The target is a Cupin 2 conserved barrel domain-containing protein from Bacteroidia.

Target sequence: MKGELNSKILVNRPDKQVVLTIIHKDTEIDSFQSDDSVTLFVVGGKLKLHTRKESIILKEGQLLKLHKKVNYSFTTWKETVFLLTIVNR

Starting nanobody, numbered sequentially like the target: QVQLQESGGGLVQAGGSLRLSCAASGRGFSDYDMGWFRQAPGKEREFVAAITGIVNLIKYVDSVKGRFTISRDNSKNTVYLEMNSLKPEDTAVYYCGANTEDYVHFTEPSGYDYWGQGTQVTVSS

Folding the sequences together gives this model.
Amino acid sequence: MKGELNSKILVNRPDKQVVLTIIHKDTEIDSFQSDDSVTLFVVGGKLKLHTRKESIILKEGQLLKLHKKVNYSFTTWKETVFLLTIVNR
Amino acid sequence: QVQLQESGGGLVQAGGSLRLSCAASGRGFSDYDMGWFRQAPGKEREFVAAITGIVNLIKYVDSVKGRFTISRDNSKNTVYLEMNSLKPEDTAVYYCGANTEDYVHFTEPSGYDYWGQGTQVTVSS
Repeated sequence: MKGELNSKILVNRPDKQVVLTIIHKDTEIDSFQSDDSVTLFVVGGKLKLHTRKESIILKEGQLLKLHKKVNYSFTTWKETVFLLTIVNR
Repeated sequence: QVQLQESGGGLVQAGGSLRLSCAASGRGFSDYDMGWFRQAPGKEREFVAAITGIVNLIKYVDSVKGRFTISRDNSKNTVYLEMNSLKPEDTAVYYCGANTEDYVHFTEPSGYDYWGQGTQVTVSS
């Protein structure tokens, strides 16, 4: 796997983006926050999401709708592939 | 073809704050991954902070976490670095980099296709 993160834009429309993200094992993404409607779907691997209040573990095949305006950080234990779907009204 | 121009550097005392800006020319700014790097005399260019295009995933080098904040404004084609609690060790020329390809190599200068000229930040003790 080249780099700590690989991403590919699958859909880039004014009202909708879908981005495939591949994160190397033992990687931390320090911040993600959106004013838009965002869902996260784990295609493979395992992803831990952290907020100020809690942490949530998503495994392969699981989906989470992220809260608007909440800051998340992500960590992995193994190579993890997920989709971010962003809907802008 | 992307052109990048940093601004906002200067001389500041330890504990102070600065806000760097990097203005980008060209189309498709919102798709670009943007990074801040810095280079002190006699050292190689090192990673500071990065923000991906579209989804805005953010990463920092450990030494600046909690003190620096990267952000972008796609309407102004500009990426920012807000630097607080500055230390003499932060003294360097700060460079803005852009990656216009799918592949992202956040912490490596080789992952960025375009660079600005740099802006000097000097933190006195």

All structures and outcomes here are computed predictions, and none has been confirmed by experiment.

## Round 1: V55S and E108K

Binder V55, in CDR2, rests against target V19, L84 and I86, while E108, in CDR3, has no stable partner. Together the replacements are predicted to strengthen binding, and the variant becomes the reference. S55 keeps only target V19, K108 remains unpaired, and binder Y103 gains contact with target K8. The smaller side chain may let the loops settle better, but neither replacement can be credited alone.

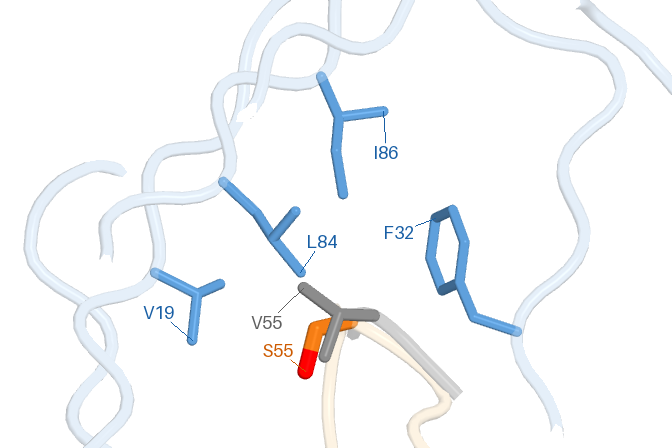
V55S beside target V19, F32, L84 and I86, with the old side chain gray, the new one orange and target residues blue. Here and below, any dashes link polar atoms that lie close in one sampled model; the discussion ignores those that don't recur across predictions.

## Round 2: I58L

Binder I58, in CDR2, forms backbone hydrogen bonds with target D30 and S31 and lies against S31. The leucine variant scores below the reference. These contacts persist, but framework K65 loses its packing against target D30. Isoleucine's β-branched side chain may better support the extended backbone needed for pairing.

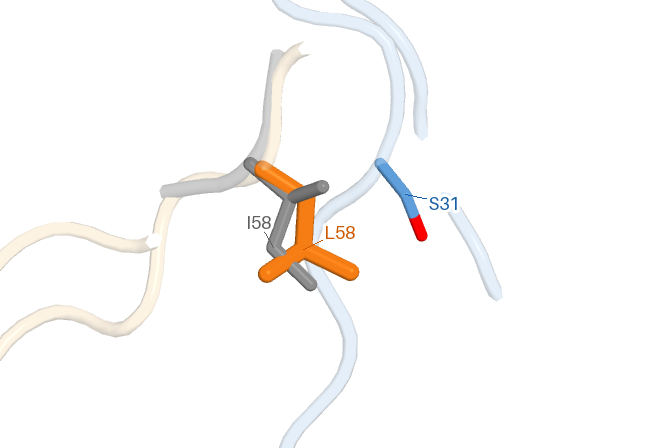
I58L next to target S31.

## Round 3: L57A and K108N

Binder L57, in CDR2, nestles among target T21, I29, F32 and L84; K108 has no lasting contact. The result is a large predicted loss. A57 only grazes the target, and binder S55, D102 and Y103 lose packing. New backbone bonds from binder D102 and V104 to target S7 and L5 apparently cannot make up for vacating a largely hydrophobic patch.

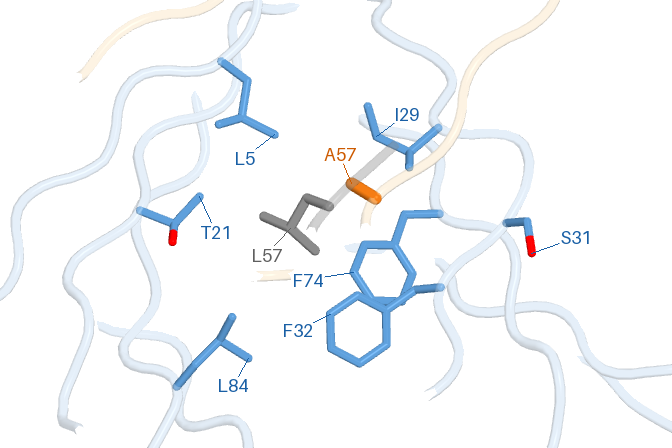
L57A among target L5, T21, I29, S31, F32, F74 and L84.

## Round 4: L57A

The same leucine, seated against target T21, I29, F32 and L84, now becomes alanine on its own. By the model, this variant is far less likely to bind, and it has no reliable placement on the target. L57A is thus sufficient for a large loss, probably because a methyl group cannot fill the space leucine occupies.

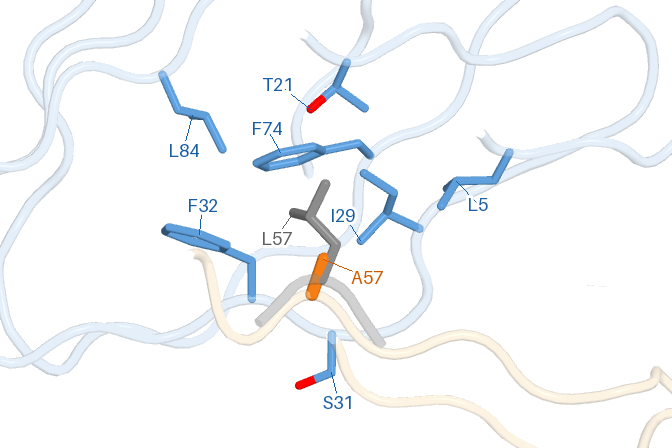
L57A with target L5, T21, I29, S31, F32, F74 and L84.

## Round 5: Y103G and V104P

In CDR3, binder Y103 leans on target K8, and V104 brushes target L5 and N6. The pair scores far below the reference. The model cannot position the binder with confidence. Glycine adds flexibility, while proline restricts the backbone and removes a hydrogen-bond donor, so either could disturb the loop.

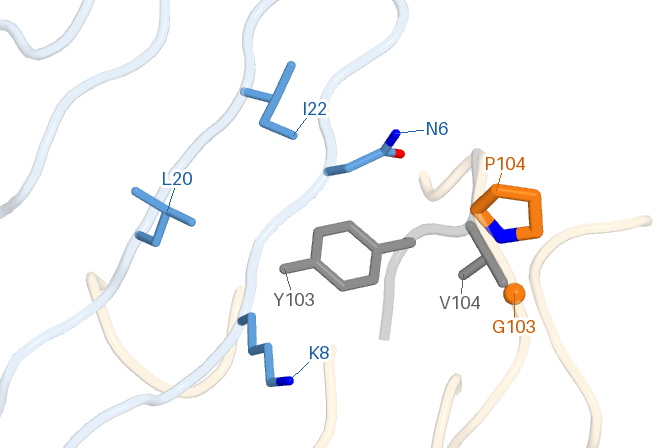
Y103G and V104P laid onto the earlier design's pose, near target N6, K8, L20 and I22.

## Round 6: Y103I

Isoleucine replaces the binder tyrosine that lies against target K8. Predicted binding is essentially unchanged, and the reference stays. I103 makes only light contact with target N6 and S7, suggesting that the aromatic ring is dispensable.

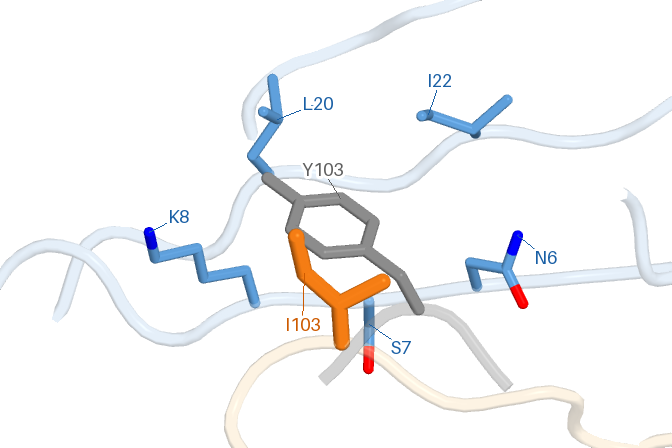
Y103I near target N6, S7, K8, L20 and I22.

## Round 7: S55N, D102Y and V104P

Binder S55 touches target V19, D102 in CDR3 meets target K8, and V104 skims target L5 and N6. The combination is predicted to weaken binding sharply. No dependable arrangement of the complex emerges. V104P, shared with round 5, is a plausible cause, although it is never tested alone.

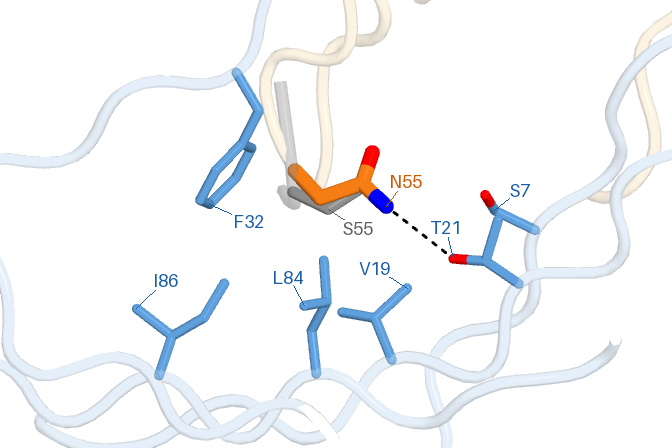
S55N near target S7, V19, T21, F32, L84 and I86.

## Round 8: D102Y and K108N

Binder D102 sits against target K8, whereas K108 has no regular partner. The variant is less likely to bind, by the model. Y102 still meets K8, and N108 remains unpaired. Removing a negative charge beside the target lysine may be the cost, but the two effects are not separated.

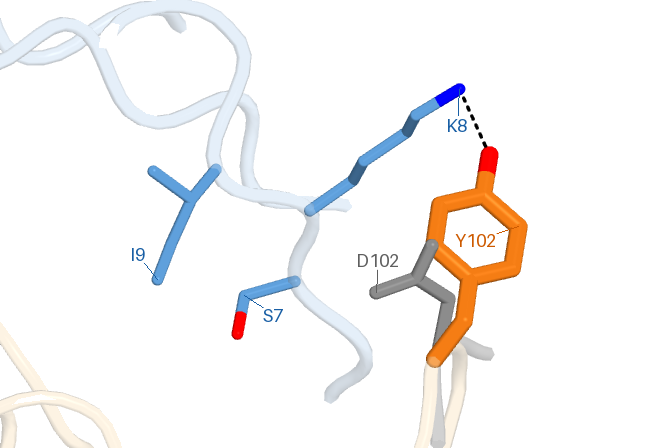
D102Y beside target S7, K8 and I9.

## Round 9: F106S

Binder F106, in CDR3, rests on target L5. The serine variant scores about level with the reference, which is retained. S106 has only glancing contact with target E4 and L5, while binder K59 picks up target G3. The ring appears to contribute little, or the new contact offsets its removal.

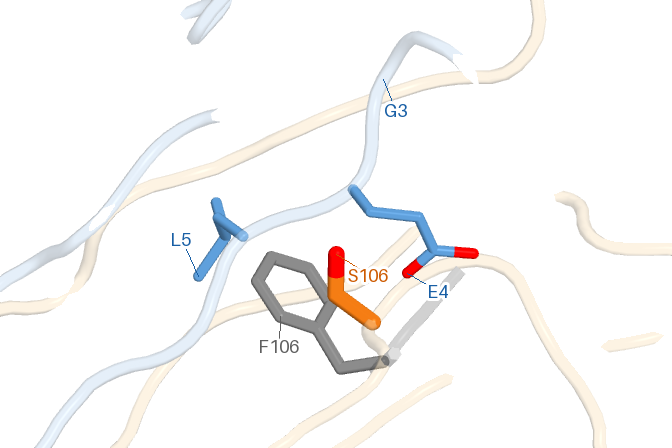
F106S beside target G3, E4 and L5.

## Round 10: T107Q

Binder T107, in CDR3, makes faint contact with target G3. Its replacement gives a predicted loss. Q107 is just as loosely engaged, and binder Y103 loses its contact with target K8, so the effect may be an indirect shift of the loop.

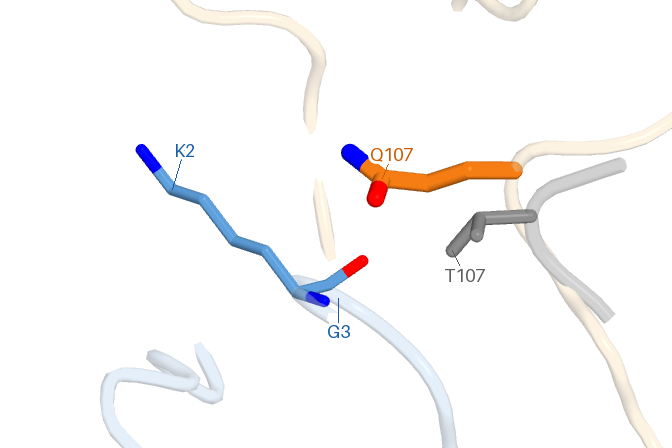
T107Q near target K2 and G3.

## Round 11: L57A and Y103N

Binder L57 covers target T21, I29, F32 and L84, and Y103 contacts target K8. Binding is predicted to be much weaker after these replacements. The binder's position is uncertain, as in round 4. Since L57A alone does comparable harm, little can be inferred about N103.

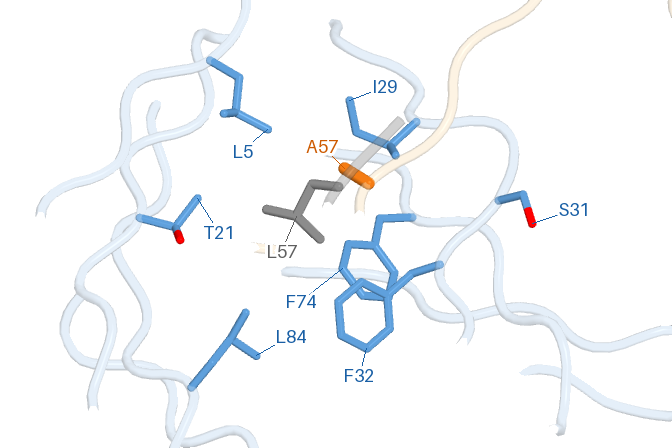
L57A surrounded by target L5, T21, I29, S31, F32, F74 and L84.

## Round 12: L57M, I58L and Y103F

Binder L57 occupies the patch around target I29 and F32, I58 pairs with the backbone of target D30 and S31, and Y103 adjoins target K8. This variant falls far below the reference, with no trustworthy binding geometry. I58L is already unfavorable alone, and flexible methionine may fit the patch less well than leucine, compounding the disturbance in CDR2.

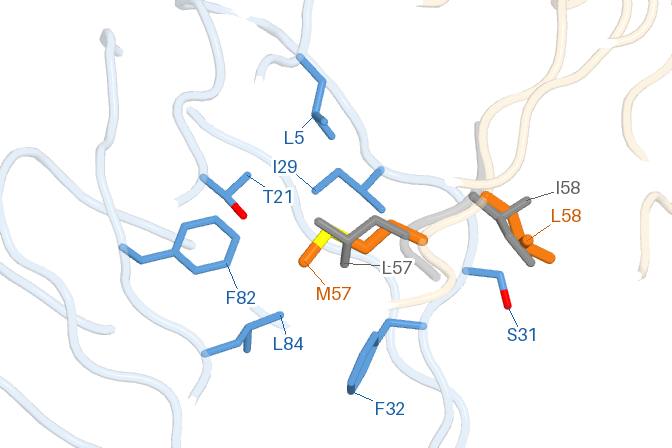
L57M and I58L with target L5, T21, I29, S31, F32, F82 and L84.

## Round 13: D31S, L57H and Y103F

Binder D31, in CDR1, touches target I9 and hydrogen-bonds to target N12. L57 lies in its hydrophobic patch, and Y103 meets target K8. The three replacements are predicted to weaken binding.

S31 hardly reaches either partner, and H57 contacts target I29, F32, F82 and L84. F103 forms a backbone bond with target S7 and lies against K8, L20 and I22. A polar ring among hydrophobic residues, or the looser CDR1 contact, may outweigh these additions.

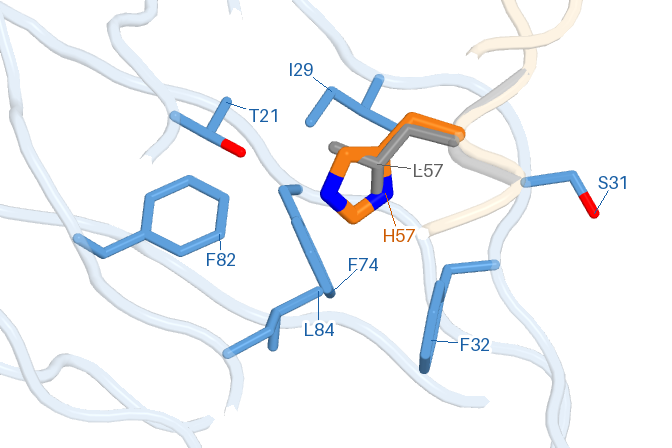
L57H among target T21, I29, S31, F32, F74, F82 and L84.

## Round 14: D31T

Threonine replaces the binder aspartate that contacts target I9 and hydrogen-bonds to N12. The variant is more likely to bind, by the model, and becomes the reference. T31 keeps the I9 contact without the hydrogen bond. An uncharged side chain bearing a methyl group, which serine lacks, probably suits the target isoleucine better.

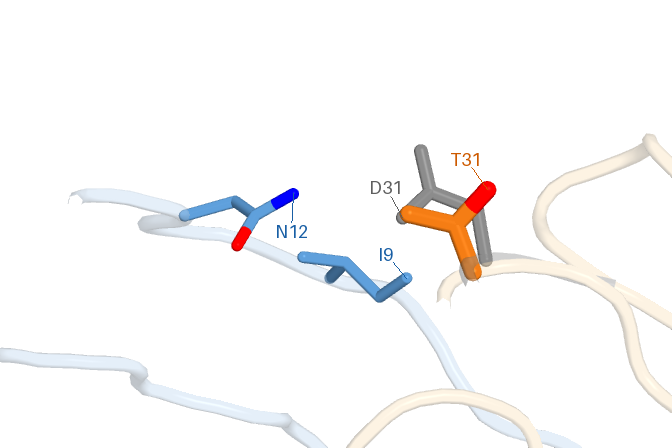
D31T beside target I9 and N12.

## Round 15: I58Q

Binder I58 lies along target D30 and S31, joined to both through the backbone. Glutamine here produces a predicted loss. Its contacts are the same and so do not explain the result, although it lacks β-branching, as does the leucine of round 2.

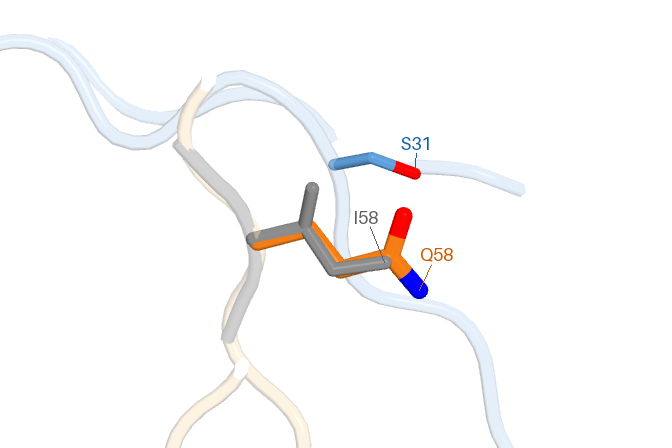
I58Q next to target S31.

## Round 16: E101G, Y103S and H105R

In the reference's CDR3, E101 has no stable partner, Y103 lies against target N6 and K8, and H105 meets target E4. The variant scores above the reference and takes its place.

S103 hydrogen-bonds to target S7, including backbone to backbone, and binder D102 gains a salt bridge with target K8. G101 remains unengaged, and R105 only brushes target N6. The loop may now align better with this target strand, though no single replacement is isolated.

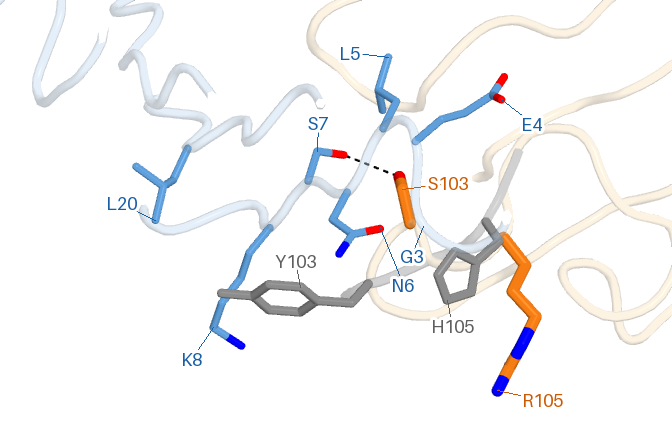
Y103S and H105R along target G3, E4, L5, N6, S7, K8 and L20.

## Round 17: D102V, S103Q and F106L

Binder D102 forms the salt bridge with target K8, S103 bonds to target S7, and F106 rests on target L5. By the model, the variant is less likely to bind. V102 touches K8 without a charge pair, and Q103 keeps only the backbone bond to S7. These missing polar interactions probably outweigh L106's new backbone hydrogen bond to target E4.

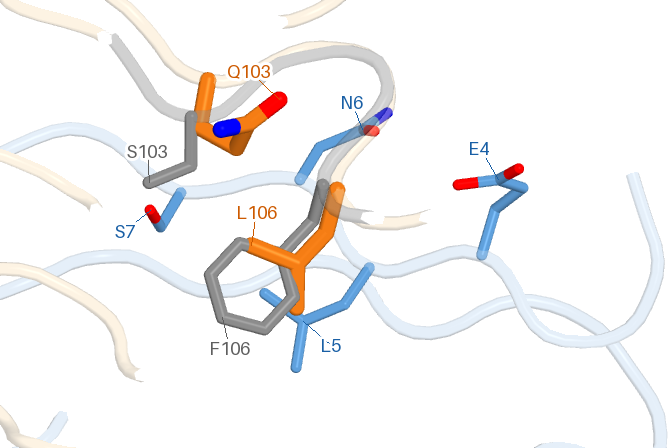
S103Q and F106L near target E4, L5, N6 and S7.

## Round 18: S55F and F106W

Binder S55 contacts target V19, and F106 contacts target L5. The two larger side chains bring a large predicted loss. The model finds no convincing placement for the binder. Crowding at either site is plausible, but remains an inference.

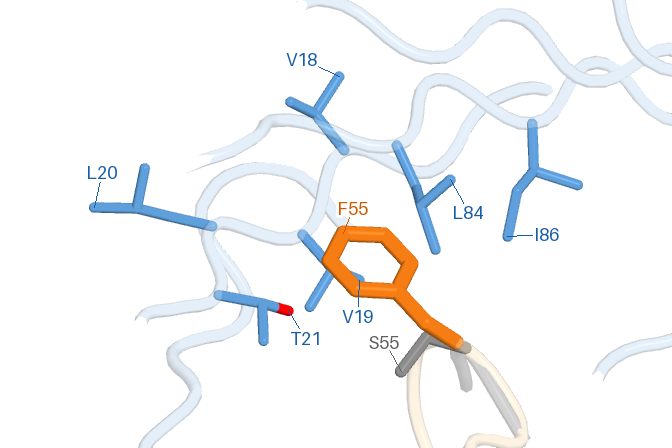
S55F laid onto the earlier design's pose, near target V18, V19, L20, T21, L84 and I86.

## The best design and the target's preferences

The round 16 variant is the best overall, carrying D31T, V55S, E101G, Y103S, H105R and E108K. It scores far above the starting nanobody, and its interface is predicted with confidence.

Its sequence: QVQLQESGGGLVQAGGSLRLSCAASGRGFSTYDMGWFRQAPGKEREFVAAITGISNLIKYVDSVKGRFTISRDNSKNTVYLEMNSLKPEDTAVYYCGANTGDSVRFTKPSGYDYWGQGTQVTVSS

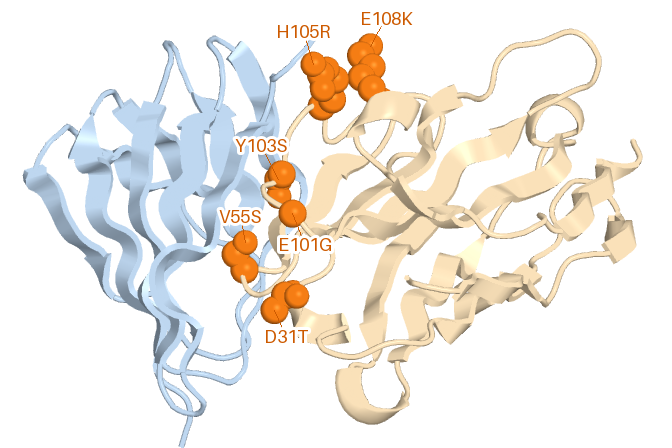
The final complex, with the target pale blue, the binder pale orange and side chains that differ from the start as orange spheres.

The predictions favor a CDR2 anchor, with binder L57 against target T21, I29, F32 and L84, and β-branched I58 pairing with the backbone of target D30 and S31. Binder K59, Y60 and K65 add polar contacts to target E28 and D30, and I54 covers target I9, Q17 and V19, though these positions are never varied.

Elsewhere, the favored binder has threonine at 31 against target I9, a small residue at 55, aspartate at 102 facing target K8, and serine at 103 bonding to target S7. T107 ends up hydrogen-bonded to target E4. Aromatic rings at 103 and 106 appear optional.

The predictions argue most clearly against alanine at binder position 57, and also against leucine or glutamine at 58 and glutamine at 107. Proline at 104, loss of the charge at 102 and extra bulk at 55 or 106 also look unfavorable, though only on the evidence of combined replacements.